An antibody Fv against the Clp protease adapter ClpS

A lone aspartate is the only acidic residue in the site considered here on ClpS, the adapter protein of the bacterial ATP-dependent Clp protease. It lies in a loop beside a proline and a valine, with helices and a second loop completing the surface. All structures and binding effects described here are computed, not measured.

Target sequence: MTTPVATEQTQVEPTGAELGAEDRPWQTVVWNDPVNLMSYVTYVFQKLFGYSRDHATKLMLDVHHKGRAIVSSGSKEKVEADVTRLHAAGLWATMEQP

Starting Fv: VH: EVQLVESGGGLVQPGGSLRLSCAASGFDFSISGIHWVRQAPGKGLEWVASINLDSGGTYYADSVKGRFTISADTSKNTAYLQMNSLRAEDTAVYYCARPGLLEDGFYIHAFQYWGQGTLVTVSS VL: DIQMTQSPSSLSASVGDRVTITCRASQSSFTLVAWYQQKPGKAPKLLIYSATTLLSGVPSRFSGSRSGTDFTLTISSLQPEDFATYYCQQRYRGSPDWTFGQGTKVEIK

Predicted complex (target, then binder):
Amino acid sequence: MTTPVATEQTQVEPTGAELGAEDRPWQTVVWNDPVNLMSYVTYVFQKLFGYSRDHATKLMLDVHHKGRAIVSSGSKEKVEADVTRLHAAGLWATMEQP
Amino acid sequence: EVQLVESGGGLVQPGGSLRLSCAASGFDFSISGIHWVRQAPGKGLEWVASINLDSGGTYYADSVKGRFTISADTSKNTAYLQMNSLRAEDTAVYYCARPGLLEDGFYIHAFQYWGQGTLVTVSS
Amino acid sequence: DIQMTQSPSSLSASVGDRVTITCRASQSSFTLVAWYQQKPGKAPKLLIYSATTLLSGVPSRFSGSRSGTDFTLTISSLQPEDFATYYCQQRYRGSPDWTFGQGTKVEIK
Repeated sequence: MTTPVATEQTQVEPTGAELGAEDRPWQTVVWNDPVNLMSYVTYVFQKLFGYSRDHATKLMLDVHHKGRAIVSSGSKEKVEADVTRLHAAGLWATMEQP
Repeated sequence: EVQLVESGGGLVQPGGSLRLSCAASGFDFSISGIHWVRQAPGKGLEWVASINLDSGGTYYADSVKGRFTISADTSKNTAYLQMNSLRAEDTAVYYCARPGLLEDGFYIHAFQYWGQGTLVTVSS
Repeated sequence: DIQMTQSPSSLSASVGDRVTITCRASQSSFTLVAWYQQKPGKAPKLLIYSATTLLSGVPSRFSGSRSGTDFTLTISSLQPEDFATYYCQQRYRGSPDWTFGQGTKVEIK
């Protein structure tokens, strides 16, 4: 988010106190899961998000070595859907807003 | 034709040690985790240990931490359970198991494949 | 601790009866639940995974359902070959532990 101008006239937002929160994208976080194989995690990222093998592998290595990775971002609704698909694939995933 | 065959069970005194083997065939050993589940006579199922071969991660139930060690030899397609400081309550049939895999490449997050088990008896 | 509370511990039923077995997970919105059948002297057999999905080859009289943290295995019309002990199982997200319920022994009257 580069402008505090919720620029498209979102004046109907309920309160000014949350203006910044509405502008910050949600993030999908995948956490290291002891039972899932590294190759499976890579496959899931490619299958669900359409990532290249190299990009999915980098994300998987972040999960494995750093304990977590941000694997997608966007609207609350998009990230909710992403988390749901990751759970169906058996991965430990959460959503957060930075 | 996934097959898992346990071996190495037997009678052992309390405080003793025993090593179980799980010989695997019909799948690429490196693309699946291997799990040990035990069942005491007349009792329910209890997960014991897991190994994730591509990370080298090993995981244990609290009841066996510090006494049991899971390992694998990928050149032999075999997982092992080293059991030390055995107690009477470790008496059980020990199964090895692995998750299922769907045709589209997603895992069945449940144990579809089991061996027939090997009996460990810990008794004076 | 991660627990599956399974009930009842045993039941007796007649051929043709509807049988219901319940497992309750500790509070969790992302529990992967499976159901197994085990006959004496045999390894468990997977019936249902992901709470509701029937494994290929399992008779359609078996079904699984979920309401919140309550998971149910139903046998719509009990058959003589359904005499067995049934276990639920979960993997709790973020934990290496695979947790089984205590089991339900189904006896045919």

The prefixes H: and L: mark the binder's heavy and light chains, and unprefixed residues belong to ClpS. Numbering is sequential along each chain and follows no antibody scheme. Each step modifies the best design so far, called the parent sequence.

1. Glycine in place of H:Ser32, which grazes Leu37 from CDR-H1, is paired with asparagine in place of H:Tyr59, a CDR-H2 residue that rests on Pro34 and hydrogen-bonds to its backbone. Predicted affinity decreases with the parent sequence as reference, and neither is kept. No reliable pose emerges, so blaming the loss of the ring against Pro34 remains conjecture.

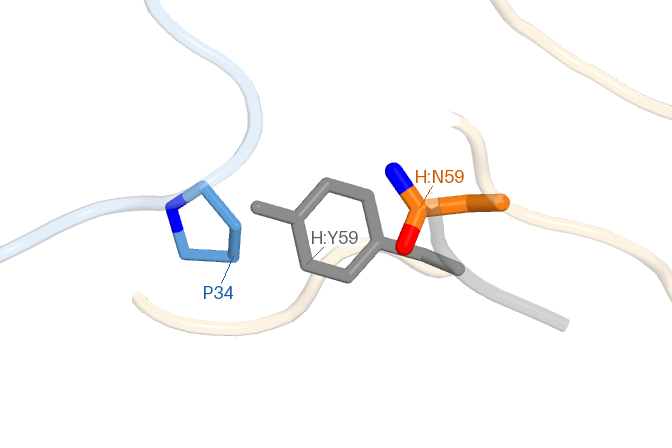
Asparagine in place of H:Tyr59 beside Pro34, with the old side chain gray, the new one orange and the target blue. Dashes in these pictures mark polar contacts in a single prediction; the text counts only contacts that most of the models share.

2. Phenylalanine in place of H:Asp54 accompanies alanine in place of H:Phe106. The CDR-H2 aspartate contacts Leu37 and Met38 and hydrogen-bonds to the backbone of Met38 and Ser39, while the CDR-H3 phenylalanine lies against the helical residues Tyr40, Tyr43, Val44, Lys47, Leu48 and Ala89. According to the model, the pair likely diminishes binding greatly, and it is discarded. The pose is uncertain, but both polar anchoring and hydrophobic burial are plausibly lost.

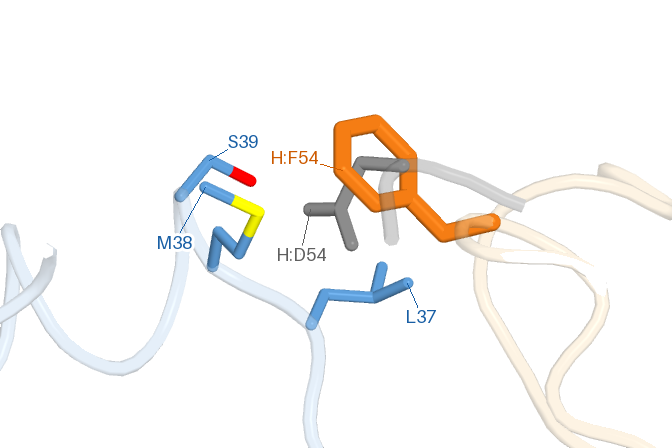
Phenylalanine in place of H:Asp54, with Leu37, Met38 and Ser39.

3. Arginine is introduced in place of both H:Phe106, on the helical patch, and H:Tyr107, which contacts Leu37 and Tyr40 and hydrogen-bonds to the latter through its own backbone. In predicted binding the variant is impaired, and the parent sequence stands. No dependable pose is found, though two positive charges probably suit this largely nonpolar surface poorly.

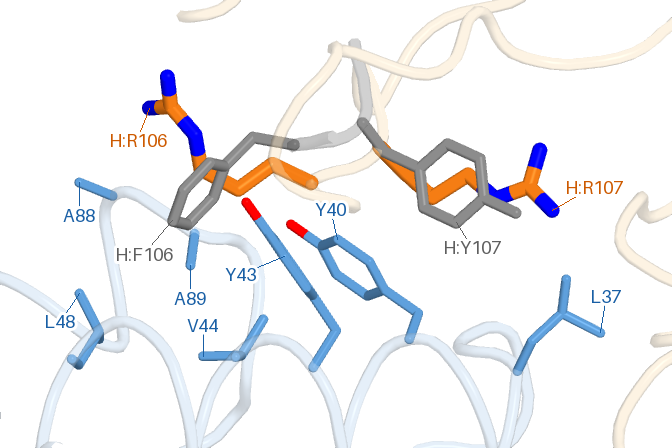
Arginines in place of H:Phe106 and H:Tyr107, laid onto the earlier pose near Leu37, Tyr40, Tyr43 and Val44.

4. Valine stands in place of H:Ile31, a CDR-H1 residue that only brushes Leu37. Relative to the parent sequence, the modelled association is essentially unaltered, and isoleucine stays. Valine makes the same glancing contact, suggesting that one methylene group matters little at this edge.

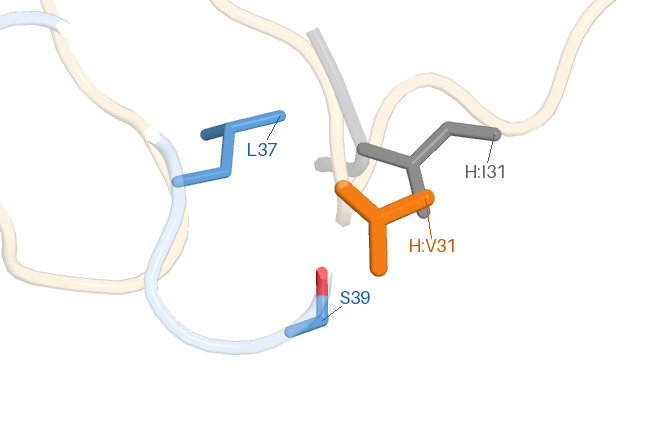
Valine in place of H:Ile31, with Leu37 and Ser39.

5. Valine in place of H:Tyr107 removes the ring lying against Leu37 and Tyr40. So modified, the Fv is expected to bind about as before, and the change is not adopted. Valine retains the packing and backbone hydrogen bond with Tyr40, although it and H:Asn52 no longer pack against Leu37, nor H:His109 against Tyr40. The ring therefore appears dispensable.

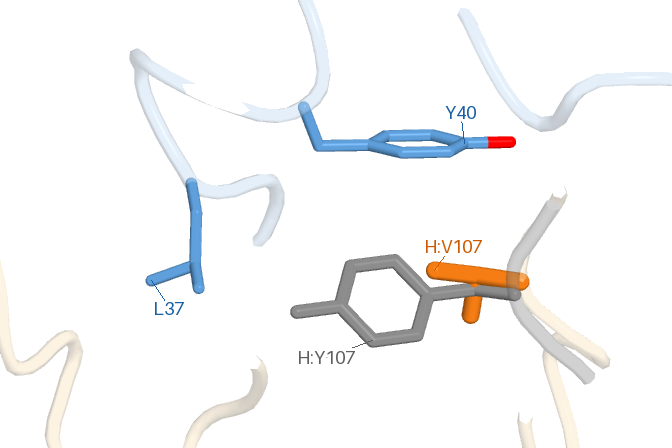
Valine in place of H:Tyr107, with Leu37 and Tyr40.

6. Tyrosine in place of H:Asp54, the partner of the Met38 and Ser39 backbone, is combined with phenylalanine in place of L:Leu32, which skims His87 and Gly90 from CDR-L1. Computed affinity decreases sharply, and the pair is dropped. The complex cannot be placed with confidence, but an aromatic ring may be unable to reproduce the compact carboxylate's hydrogen bonds.

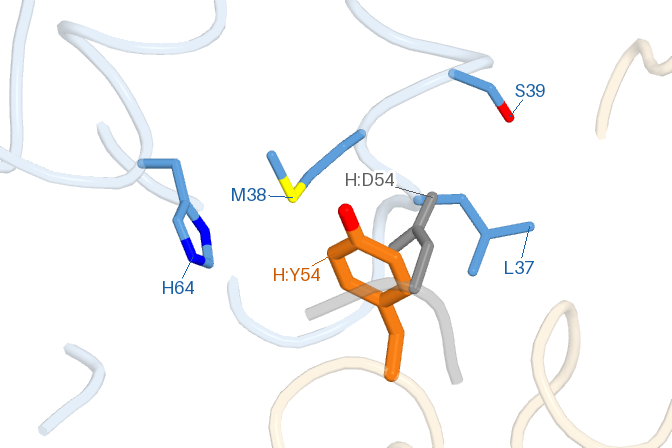
Tyrosine in place of H:Asp54, with Leu37, Met38, Ser39 and His64.

7. Tryptophan in place of H:Asn52 joins glutamate in place of H:His109. The CDR-H2 asparagine touches Leu37 and bonds to the backbone of Pro34 and Asn36; the CDR-H3 histidine contacts Tyr40, Ala89 and Gly90 and bonds to the Ala89 backbone. The model suggests that the pair diminishes binding, and it is not retained. Tryptophan lies against Val35 and Leu37 and glutamate against Gly90, but those hydrogen bonds vanish, as do bonds from H:Tyr59 to Pro34 and L:Arg91 to Gly90. Glutamate also sits near Asp33, so charge repulsion may contribute.

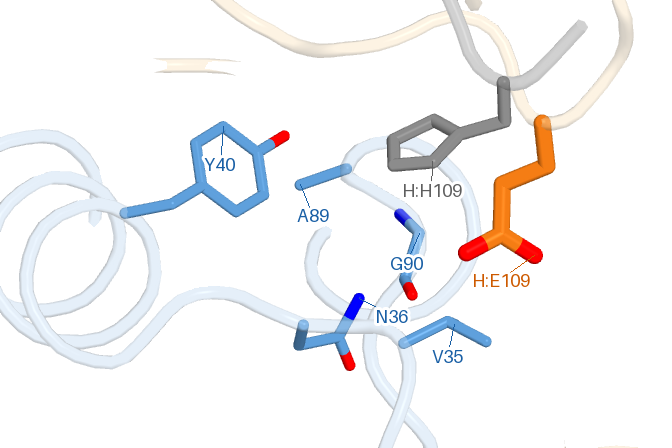
Glutamate in place of H:His109, with Val35, Asn36, Tyr40, Ala89 and Gly90.

8. Asparagine in place of L:Leu32, marginally in contact with His87 and Gly90, comes with arginine in place of L:Ser95, which grazes Val35 from CDR-L3. In modelled binding the variant is improved, and both substitutions enter the parent sequence. Asparagine has no persistent contact and arginine only brushes Pro34 and Val35, but the L:Gly94 backbone gains a hydrogen bond to Asp33. This may outweigh the lost contacts of H:His109 with Tyr40 and L:Arg91 with Gly90, though neither substitution can be credited alone.

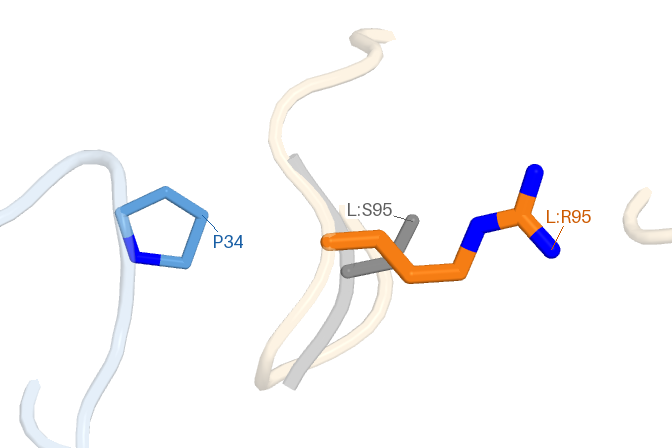
Arginine in place of L:Ser95, with Pro34.

9. Serine is put in place of L:Arg91, the CDR-L3 residue that forms a salt bridge with Asp33 and leans on Val35. Relative to the parent sequence, the predicted association is greatly weakened, and arginine stays. Serine makes no lasting contact, and the interactions of L:Gly94 with Asp33, L:Arg93 with His87 and H:Asp54 with the Ser39 side chain also lapse. The long, charged side chain probably steadies the surrounding interface.

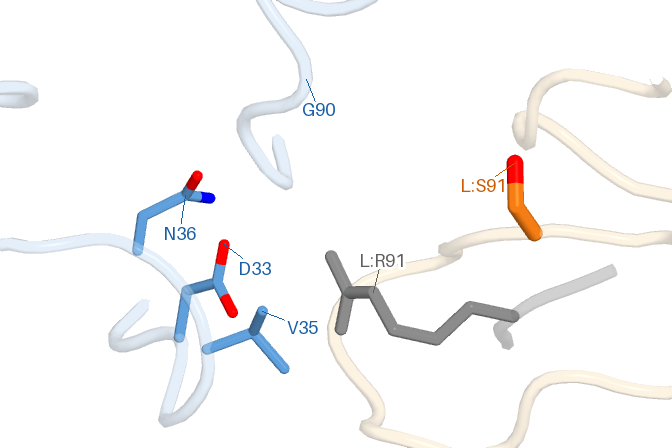
Serine in place of L:Arg91, with Asp33, Val35, Asn36 and Gly90.

10. Glycine in place of H:Asp54, which engages Leu37, Met38 and Ser39, accompanies phenylalanine in place of H:Tyr107, which meets Leu37 and Tyr40. Carrying both, the Fv is predicted to bind far less readily, and the variant is set aside. No trustworthy pose results. Since valine is tolerated in place of H:Tyr107, loss of the aspartate is the likelier cause.

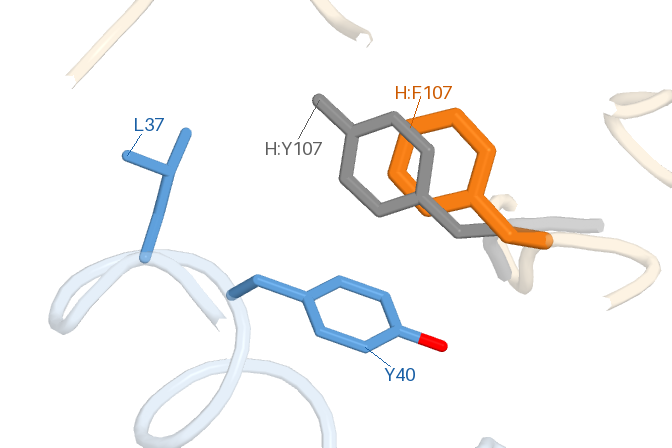
Phenylalanine in place of H:Tyr107, with Leu37 and Tyr40.

11. Leucine in place of H:Phe106, the ring covering the helical patch, is paired with valine in place of H:Ile108, which has no stable target contact. Predicted affinity decreases, and neither is kept. Leucine reaches Tyr40 and Lys47 but not Tyr43, Val44, Leu48 or Ala89, while H:Asp104 gains contact with Lys47. Hydrophobicity without the breadth of a ring seems insufficient here.

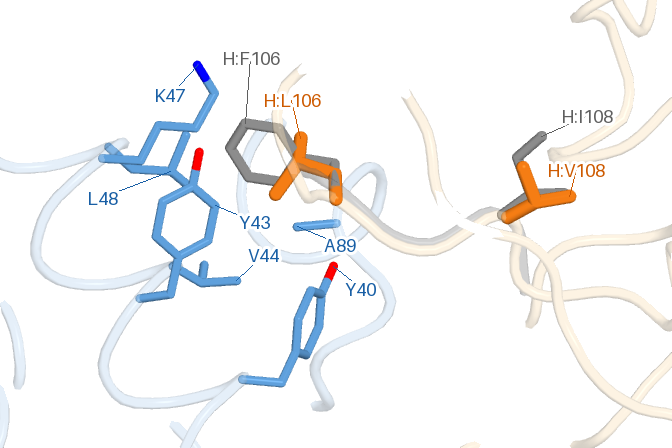
Leucine in place of H:Phe106 and valine in place of H:Ile108, with Tyr40, Tyr43, Val44, Lys47, Leu48 and Ala89.

12. Histidine in place of L:Gly94, whose backbone bonds to Asp33, joins methionine in place of L:Trp98, which lightly touches Val35. By the model's account, the pair likely diminishes binding severely, and it is discarded. Histidine rests on Trp92 without the Asp33 bond, methionine makes no sustained contact, and L:Arg93 and L:Pro96 leave His87 and Pro34, respectively. CDR-L3 may depend on glycine's backbone freedom, tryptophan's bulk, or both.

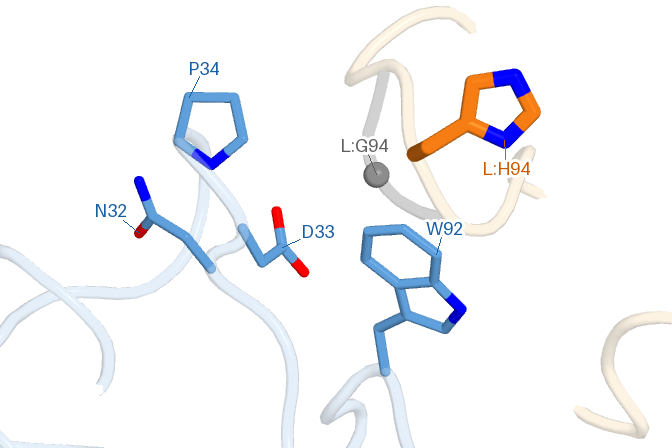
Histidine in place of L:Gly94, with Asn32, Asp33, Pro34 and Trp92.

13. Tyrosine stands in place of H:Asn52, which in this parent sequence touches Leu37 and bonds to the backbone of Pro34 and Val35. In computed binding the variant is essentially unchanged, and it is not carried forward. The ring spreads over Pro34, Val35 and Leu37, while H:Asp54 loses a bond to Ser39. Added packing apparently offsets the lost hydrogen bonds.

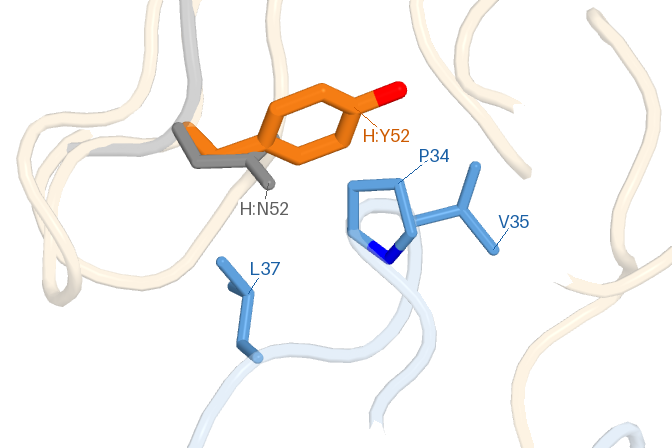
Tyrosine in place of H:Asn52 near Pro34, Val35 and Leu37, with the old binder laid onto the new pose.

14. Glutamine in place of H:His109, which engages Ala89 and Gly90, is combined with tyrosine in place of L:Arg91, the partner of Asp33 and Val35. Relative to the parent sequence, the modelled association weakens, and both are dropped. Glutamine preserves the histidine's contacts, whereas tyrosine merely skims Asp33, Asn36 and Gly90. L:Gly94 loses its bond to Asp33, and L:Pro96 moves from Pro34 to Val35. As in step 9, the missing salt bridge is the probable cause.

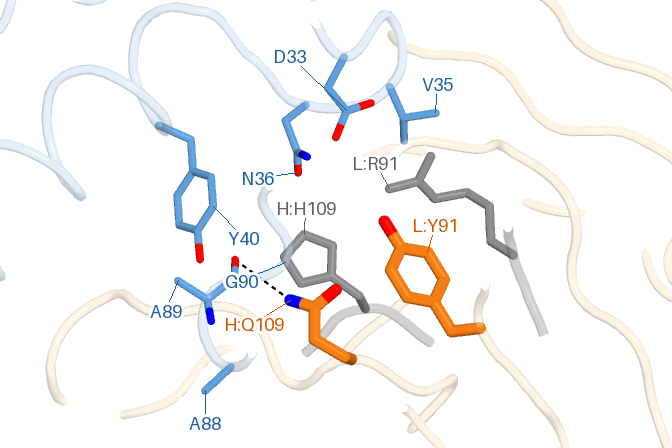
Glutamine in place of H:His109 and tyrosine in place of L:Arg91, with Asp33, Val35, Asn36, Ala89 and Gly90.

15. Phenylalanine in place of H:Ile34, a CDR-H1 residue without regular target contact, accompanies proline in place of H:Tyr107, which meets Leu37 and Tyr40. Thus altered, the Fv is expected to bind much less readily, and the parent sequence stands. The pose shifts, creating heavy-chain contacts with Asp33 and Pro34. Proline still touches Tyr40 but lacks the backbone hydrogen bond, and other bonds disappear, including that from H:Asp104 to Tyr43. Proline may distort CDR-H3, although the added phenylalanine could also disturb the domain.

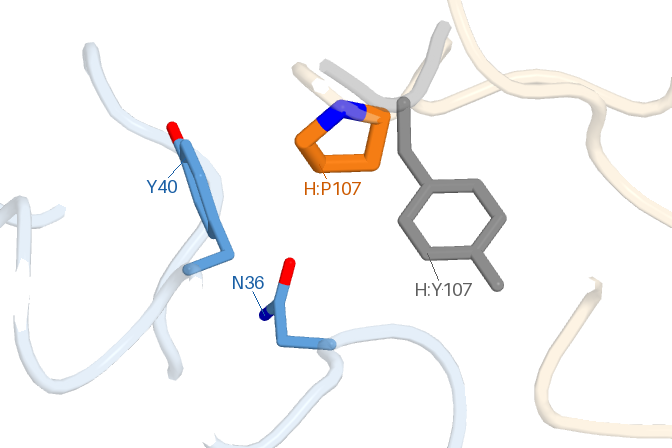
Proline in place of H:Tyr107 near Asn36 and Tyr40, with the old binder laid onto the new pose.

16. Leucine is introduced in place of H:Pro99, which lies at the base of CDR-H3 without consistent target contact. Predicted affinity increases greatly, and leucine enters the parent sequence. It only grazes Val35, but H:His109 gains a hydrogen bond to Asn36 and recovers its packing against Tyr40. The benefit is probably indirect, with the loop settling better once proline's constraint is lifted.

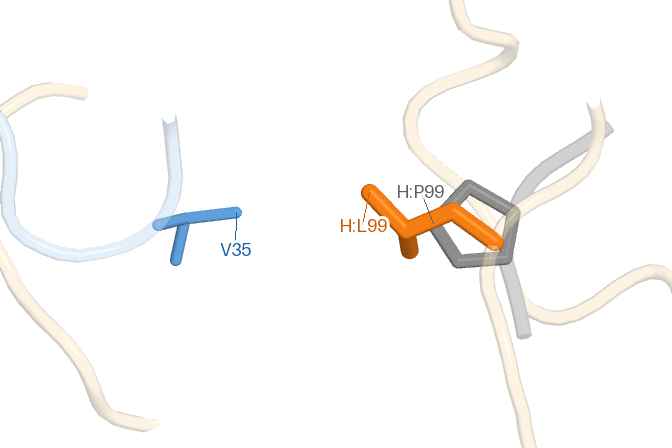
Leucine in place of H:Pro99, with Val35.

17. Tyrosine is put in place of both H:Asn52, which touches Leu37 and bonds to the Pro34 backbone, and L:Arg95, which brushes Pro34 and Val35. The model indicates that the pair likely enhances binding, and both are kept. H:Tyr52 covers Pro34, Val35 and Leu37, L:Tyr95 has no persistent contact, and H:His109 gains Val35, while H:Tyr107 leaves Leu37 and L:Pro96 leaves Pro34. Because H:Tyr52 alone is neutral in step 13, the gain may reflect L:Tyr95 or the presence of H:Leu99; the contacts do not settle this.

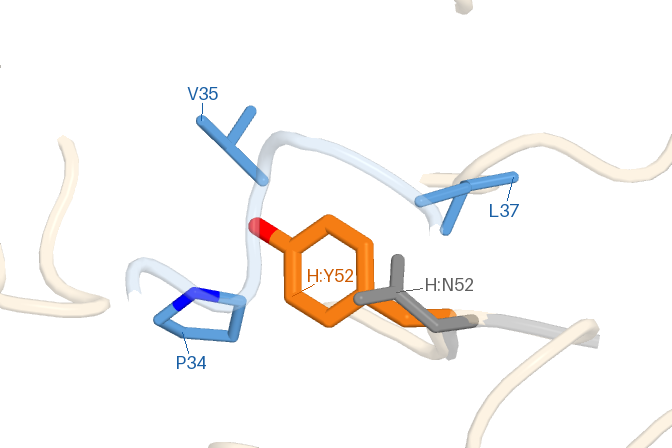
Tyrosine in place of H:Asn52 beside Pro34, Val35 and Leu37, with the preceding binder superposed on the new pose.

The best design overall is that of step 17, carrying H:Tyr52, H:Leu99, L:Asn32 and L:Tyr95. It is predicted to bind far better than the starting Fv, and its interface is modelled with confidence.

Final Fv: VH: EVQLVESGGGLVQPGGSLRLSCAASGFDFSISGIHWVRQAPGKGLEWVASIYLDSGGTYYADSVKGRFTISADTSKNTAYLQMNSLRAEDTAVYYCARLGLLEDGFYIHAFQYWGQGTLVTVSS VL: DIQMTQSPSSLSASVGDRVTITCRASQSSFTNVAWYQQKPGKAPKLLIYSATTLLSGVPSRFSGSRSGTDFTLTISSLQPEDFATYYCQQRYRGYPDWTFGQGTKVEIK

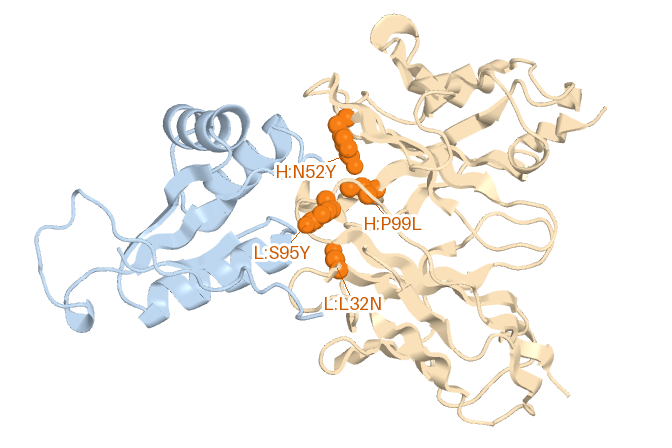
The final complex, with ClpS pale blue, the Fv pale orange and side chains that differ from the start as orange spheres.

The predictions favor a binder that holds the Asp33 loop and the helical patch together. At the loop, they favor the positive charge of L:Arg91 and probably the unhindered backbone of L:Gly94, while Pro34, Val35 and Leu37 accept either hydrogen bonding and packing from H:Asn52 or the ring of H:Tyr52. At the helices, they point to a broad aromatic residue, H:Phe106, and a short hydrogen-bond acceptor, H:Asp54, although both are varied only in pairs. In CDR-H3, H:Leu99 is strongly preferred to proline, and H:Tyr107 appears to matter more for its backbone than for its ring. The changes to avoid are removal of L:Arg91 and, less certainly, replacement of H:Asp54, H:Phe106 or L:Gly94, an acid near Asp33, positive charges on the helical patch, and proline opposite Tyr40.